Interviewer: The binder covers a patch of strands, loops and a short helix on an OB-fold protein from Bacteroidota, possibly one domain of a larger protein.

The target sequence is MDIKEIIPVKELRDAFINDRSKAEKLYKNKRVTMKGVAVYVGPDIYALPSIELSDKKDGTSMTLCVLAVSDYLKLRKFSKGQTLVITGEARDLYKESILVVKECKVEEE

The starting nanobody is QVQLVETGGGLVQAGGSLRLSCAASGRTSGIDIMAWFRQAPGTEREFVALITKGGGTYYADSVKGRFVISRDNDKNMAYLQMNSLKSEDTAIYYCGAFEFLGRDSDDPNDFRLYWGQGTQVTVSS

How do they meet?

Designer: With each chain numbered sequentially, the binder's CDR3 lies along the target's Tyr40 to Pro43 and reaches its Lys80, while CDR2 and framework residues cover the target's Val69 to Leu73. All structures and binding effects here are computed predictions, not measurements.

Interviewer: One variant combines Phe100Gly, Asp110Asn and Phe111Asp in CDR3. Phe100 touches the target's Tyr40 and Pro43, Asp110 bonds to its Val41 and Lys80, and Phe111 meets its Gly42, Leu75 and Arg76. Where does this stand against the starting design, our incumbent?

Designer: Far behind in predicted binding, with no reliable placement on the target. Losing two aromatic rings and putting a charge beside the target's Leu75 could both be costly, but the substitutions cannot be separated here.

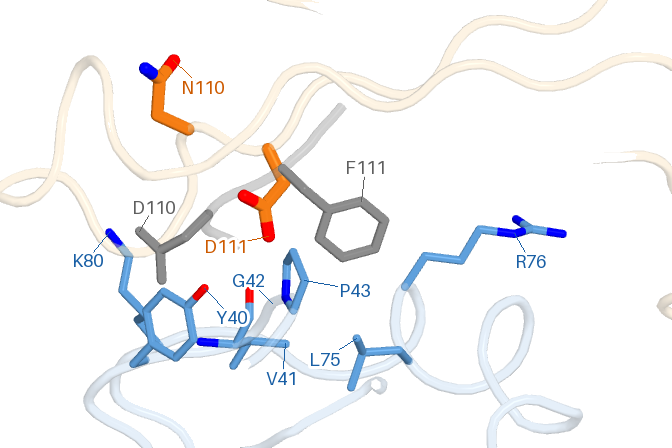
Phe111Asp and Asp110Asn are overlaid on the earlier pose near the target's Val41, Leu75 and Lys80, with old side chains gray, new ones orange and target residues blue. Dashes in these pictures mark polar contacts in a single prediction; the description keeps to bonds found in a majority of the models.

Interviewer: The binder's Asp110 touches the target's Tyr40, forms a salt bridge with its Lys80, and hydrogen-bonds to its Val41 backbone through both backbone and side chain. Is Asp110Met deleterious?

Designer: No, it is predicted to be neutral, so the incumbent stays. Methionine loses those bonds, and the binder's Ser105 and Asn109 each lose one too. It rests against all three target residues, so nonpolar contact may compensate.

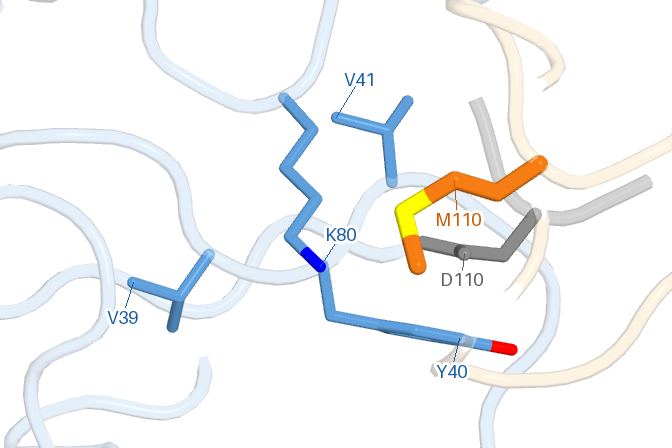
Asp110Met is shown with the target's Tyr40, Val41 and Lys80.

Interviewer: Asp107 in CDR3 only grazes the target's Lys80. Does Asp107Ser hurt?

Designer: No, modelled binding is essentially unchanged, and the substitution is dropped. Serine gains a hydrogen bond to that lysine through its backbone, apparently to little effect.

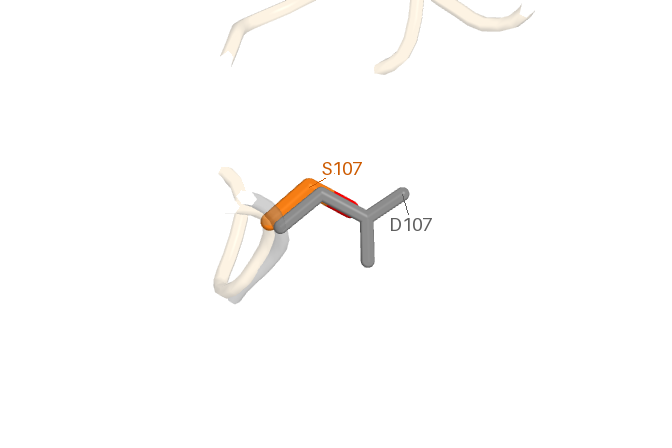
Asp107Ser is shown with no target residue close enough to draw.

Interviewer: The binder's Asn109 touches the target's Val41 and hydrogen-bonds to its Phe78 backbone. Where does Asn109Asp stand?

Designer: Behind the incumbent in the predictions. Aspartate makes no lasting target contact, and the binder's Ser105, Pro108 and Asp110 each lose a hydrogen bond. Unlike an amide, a carboxylate cannot donate to a backbone carbonyl, which may unsettle the loop.

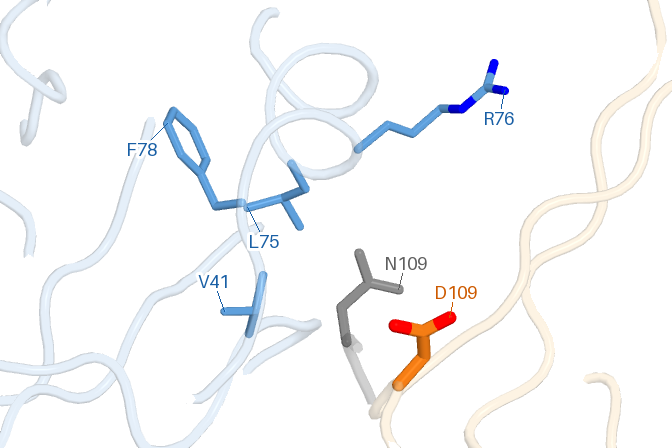
Asn109Asp is shown with the target's Val41, Arg76 and Phe78.

Interviewer: Back to the binder's Asp110, bonded to the target's Val41 and Lys80. Is Asp110Asn deleterious on its own?

Designer: No, it is predicted to be advantageous and becomes the incumbent. Asparagine keeps both hydrogen bonds to the target's Val41 and lies against its Tyr40, Val41 and Lys80. The salt bridge goes, along with one bond each from the binder's Ser105 and Asn109. I infer that a neutral amide sits more comfortably against this backbone than a charge that must shed water.

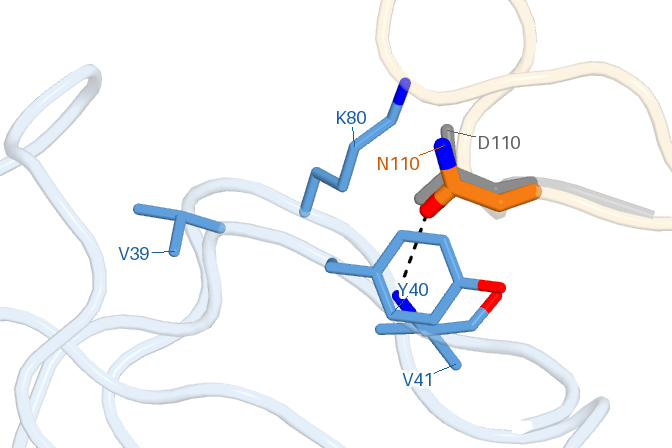
Asp110Asn is shown with the target's Tyr40, Val41 and Lys80.

Interviewer: The binder's Asn109 now touches only the target's Val41. Does Asn109Gln hurt?

Designer: No, it helps computed binding and is carried forward. Glutamine keeps that contact and restores the hydrogen bond to the target's Phe78 backbone, probably because its extra methylene gives the amide enough reach.

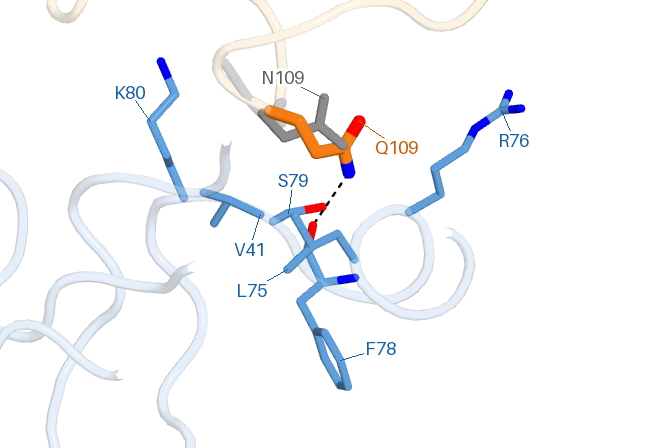
Asn109Gln is shown with the target's Val41, Phe78 and Ser79.

Interviewer: Ile33 in CDR1 rests against the target's Pro43 and Ala47. How does Ile33Leu compare with the incumbent?

Designer: It is predicted to be level, so isoleucine stays. Leucine keeps the target's Ala47 but loses its Pro43, suggesting that this small nonpolar contact tolerates a change in branching.

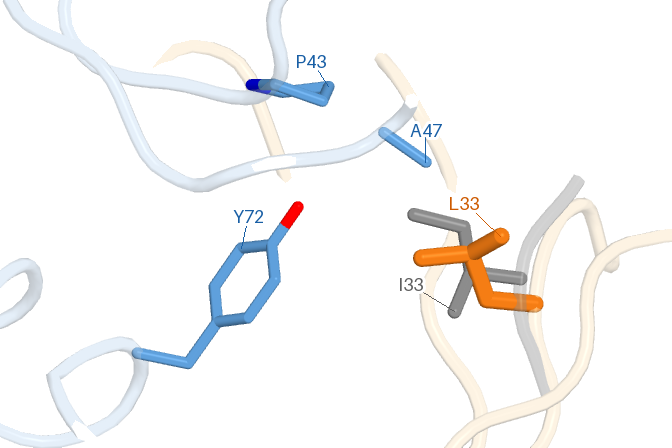
Ile33Leu is shown with the target's Pro43, Ala47 and Tyr72.

Interviewer: Take Ser105Lys, Asn110Lys and Leu113Ile together in CDR3. Ser105's backbone bonds to the target's Lys80, Asn110 bonds to its Val41, and Leu113 touches its Arg76. Is the combination deleterious?

Designer: Yes, severely so in the predictions. The binder's Ile113 keeps its contact, but its Lys105 loses hold of the target. Its Lys110 gives up the hydrogen bonds and brings a positive charge near the target's Lys80. Repulsion is a plausible cause, though no substitution is isolated.

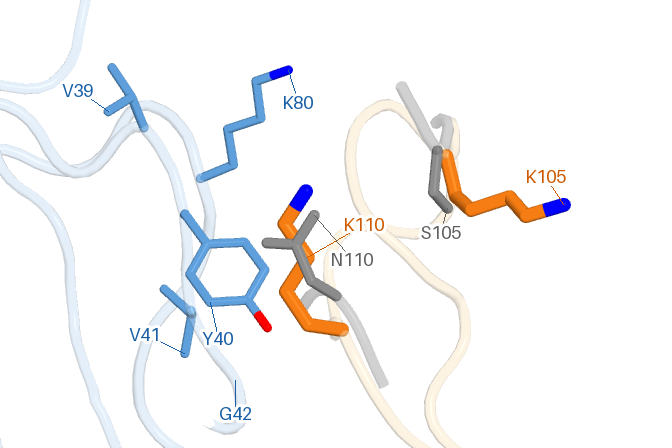
Asn110Lys and Ser105Lys are shown with the target's Tyr40, Val41 and Lys80.

Interviewer: Leu50 in CDR2 sits against the target's Val69 and Tyr72. Does Leu50Pro hurt?

Designer: Yes, it badly hurts predicted binding. Proline loses both contacts and touches the target's Ala47 instead, while the binder's Phe47 trades the target's Ser70 for its Tyr72. Proline probably leaves this hydrophobic patch underfilled, and it may distort the binder's strand.

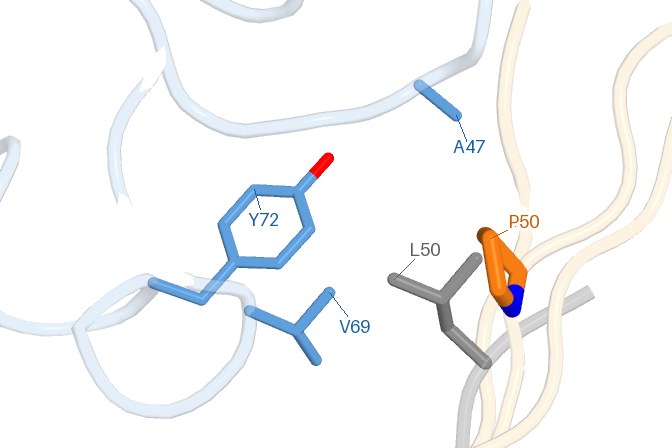
Leu50Pro is shown with the target's Ala47, Val69 and Tyr72.

Interviewer: Consider Phe98Leu, Ser105Lys and Asp107Glu in CDR3. Phe98 touches the target's Tyr72, and the other two bond to its Lys80 through their backbones. Where does this variant stand?

Designer: Level in the predictions, so the incumbent remains. The binder's Leu98 touches the target's Tyr72 and Pro43, although neighbouring residues lose some nonpolar contacts. Both backbone bonds survive, perhaps because they need no particular side chain. Lysine at binder position 105 is tolerable in this company.

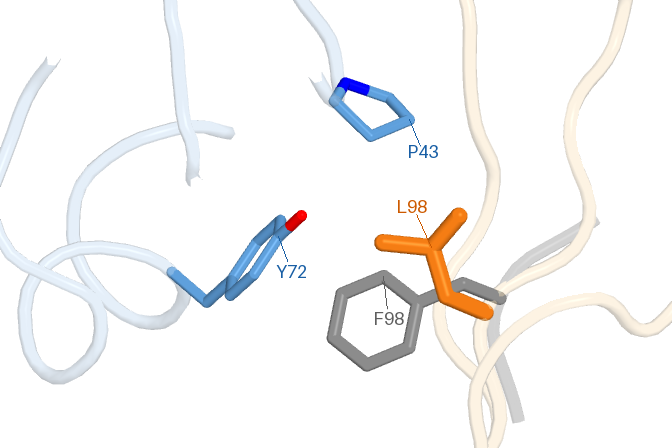
Phe98Leu is shown with the target's Pro43 and Tyr72.

Interviewer: Arg103 in CDR3 lies against the target's Tyr40 and forms a salt bridge with its Glu52. Is Arg103Tyr deleterious?

Designer: No, its computed effect is neutral, and arginine stays. Tyrosine touches both target residues without the salt bridge, so covering this spot may matter as much as pairing charges.

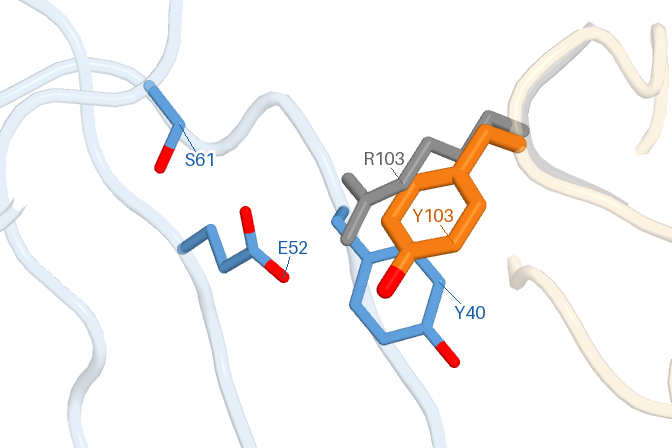
Arg103Tyr is shown with the target's Tyr40, Glu52 and Ser61.

Interviewer: The binder's Asn110 is hydrogen-bonded to the target's Val41, beside its Tyr40 and Lys80. Does Asn110Tyr hurt?

Designer: Yes, predicted binding suffers greatly. Tyrosine touches all three but loses the hydrogen bonds, and the binder's Ser105 and Asp107 lose theirs to the target's Lys80. The rigid ring probably displaces the loop in a way flexible methionine does not.

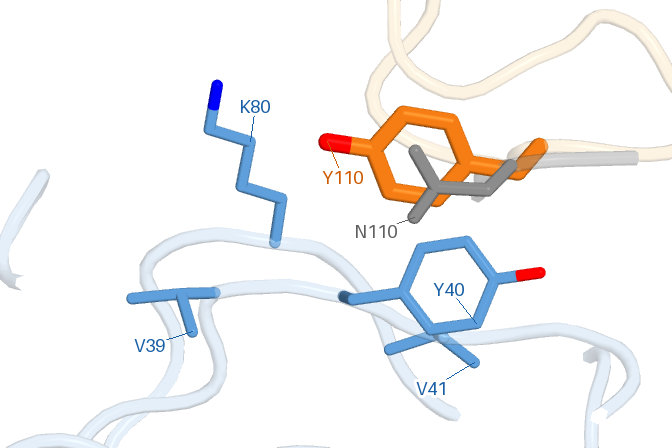
Asn110Tyr is shown with the target's Tyr40, Val41 and Lys80.

Interviewer: The binder's Ser105 bonds through its backbone to the target's Lys80. Where does Ser105Gly stand?

Designer: Level with the incumbent in modelled binding, and it is not kept. Glycine makes the same bond, so the serine side chain seems dispensable.

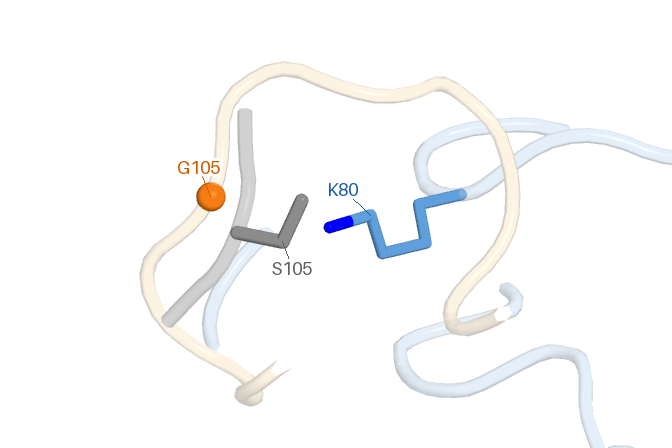
Ser105Gly is shown with the target's Lys80.

Interviewer: Another CDR3 variant combines Asp107Gln, Gln109Arg and Arg112Lys. Asp107's backbone bonds to the target's Lys80, Gln109 meets its Val41 and Phe78, and Arg112 has no persistent contact. Is this deleterious?

Designer: No, it is predicted to be advantageous, and all three enter the incumbent. The binder's Gln107 keeps the backbone bond, and its Lys112 stays clear of the target. Its Arg109 lies against the target's Val41 and Arg76, and hydrogen-bonds to the target's Ser79 and the backbones of Arg76 and Phe78. The binder's Phe111 loses contact with the target's Arg76. Arginine's reach and multiple donors are a likely explanation, but the credit belongs to the set.

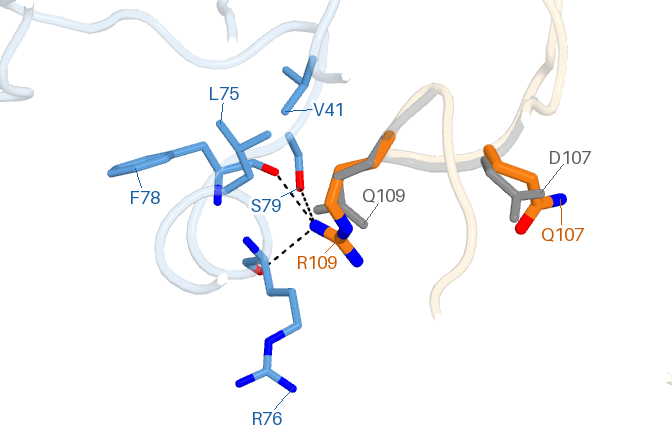
Gln109Arg and Asp107Gln are shown with the target's Val41, Arg76, Phe78 and Ser79.

Interviewer: The binder's Phe111 nestles against the target's Val41, Gly42, Pro43 and Leu75. Does Phe111Arg hurt?

Designer: Yes, the predicted loss is large, and the binder has no dependable pose. This nonpolar site probably suits a charge poorly, which also fits the earlier variant containing Phe111Asp.

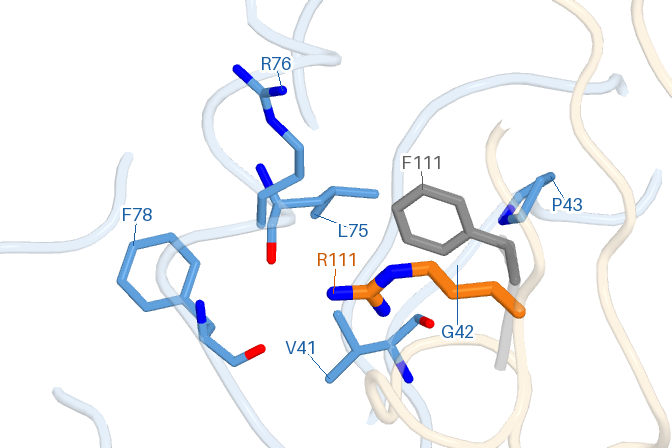
Phe111Arg is overlaid on the earlier pose near the target's Val41, Gly42, Pro43 and Leu75.

Interviewer: Consider Tyr58Trp in CDR2 with Ser105Thr and Arg109Glu. Tyr58 bonds to the target's Tyr46 backbone and touches its Ala47, Leu48 and Val69. Ser105 bonds to its Lys80, and Arg109 to its Arg76, Phe78 and Ser79. Where does this stand?

Designer: Behind the incumbent in predicted binding. The binder's Trp58 loses only the target's Ala47, and its Thr105 keeps the backbone bond. Its Glu109 retains only the contact with the target's Val41. That echoes Asn109Asp and suggests an acid is unsuitable there, though the other substitutions may contribute.

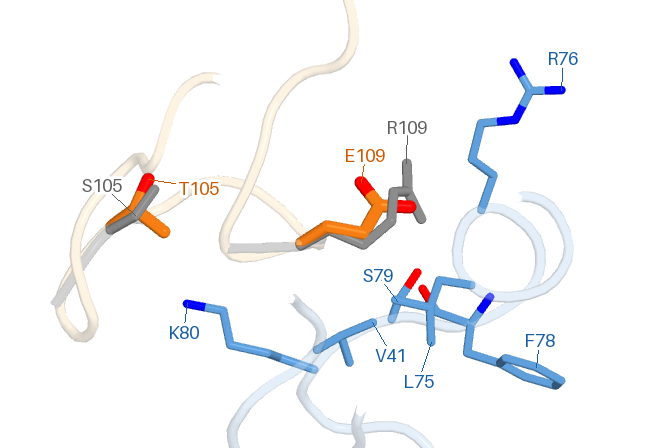
Arg109Glu and Ser105Thr are shown with the target's Val41, Arg76, Phe78 and Lys80.

Interviewer: Take Pro108Tyr, Asn110Gly and Leu113Val in CDR3. Pro108 touches the target's Ser79 and bonds backbone to backbone with its Lys80, Asn110 bonds to its Val41, and Leu113 brushes its Leu73 and Arg76. Is the combination deleterious?

Designer: Yes, strongly so in the predictions. The binder's Tyr108 preserves proline's contacts, but its Gly110 keeps only the backbone bond, its Val113 makes no lasting contact, and its Gln107 loses the bond to the target's Lys80. Removing proline and adding glycine may loosen the loop, though no single cause is established.

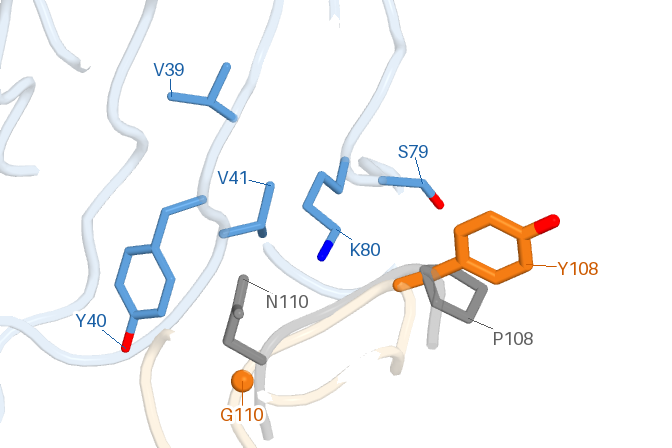
Asn110Gly and Pro108Tyr are shown with the target's Tyr40, Val41, Ser79 and Lys80.

Interviewer: Which design is best overall?

Designer: The one carrying Asp107Gln, Asn109Arg, Asp110Asn and Arg112Lys relative to the start. It is predicted to bind far better than the starting nanobody, with a confidently modelled interface.

Its sequence is QVQLVETGGGLVQAGGSLRLSCAASGRTSGIDIMAWFRQAPGTEREFVALITKGGGTYYADSVKGRFVISRDNDKNMAYLQMNSLKSEDTAIYYCGAFEFLGRDSDQPRNFKLYWGQGTQVTVSS

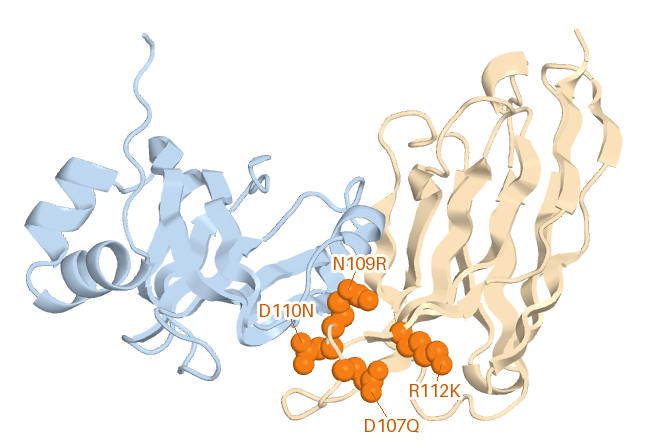
The final complex shows the target in pale blue and the binder in pale orange, with side chains that differ from the start as orange spheres.

Interviewer: What does this target want from a binder?

Designer: The predictions favor a CDR3 that hydrogen-bonds to the target's exposed backbone, supported by hydrophobic contacts. At binder position 110 they favor a compact neutral amide against the target's Val41. At 109 they favor a long hydrogen-bond donor reaching the target's Phe78 backbone: glutamine, or arginine with its accompanying substitutions. They also favor keeping the binder's Phe111 beside the target's Pro43 and Leu75, and its Leu50 against the target's Val69 and Tyr72.

Binder positions 33, 103, 105 and 107 appear more forgiving, and neither starting salt bridge looks essential. The predictions argue against acids at 109, tyrosine at 110, a charge at 111 and proline at 50. Lysine and glycine at 110 are also suspect, though they appear only in combinations.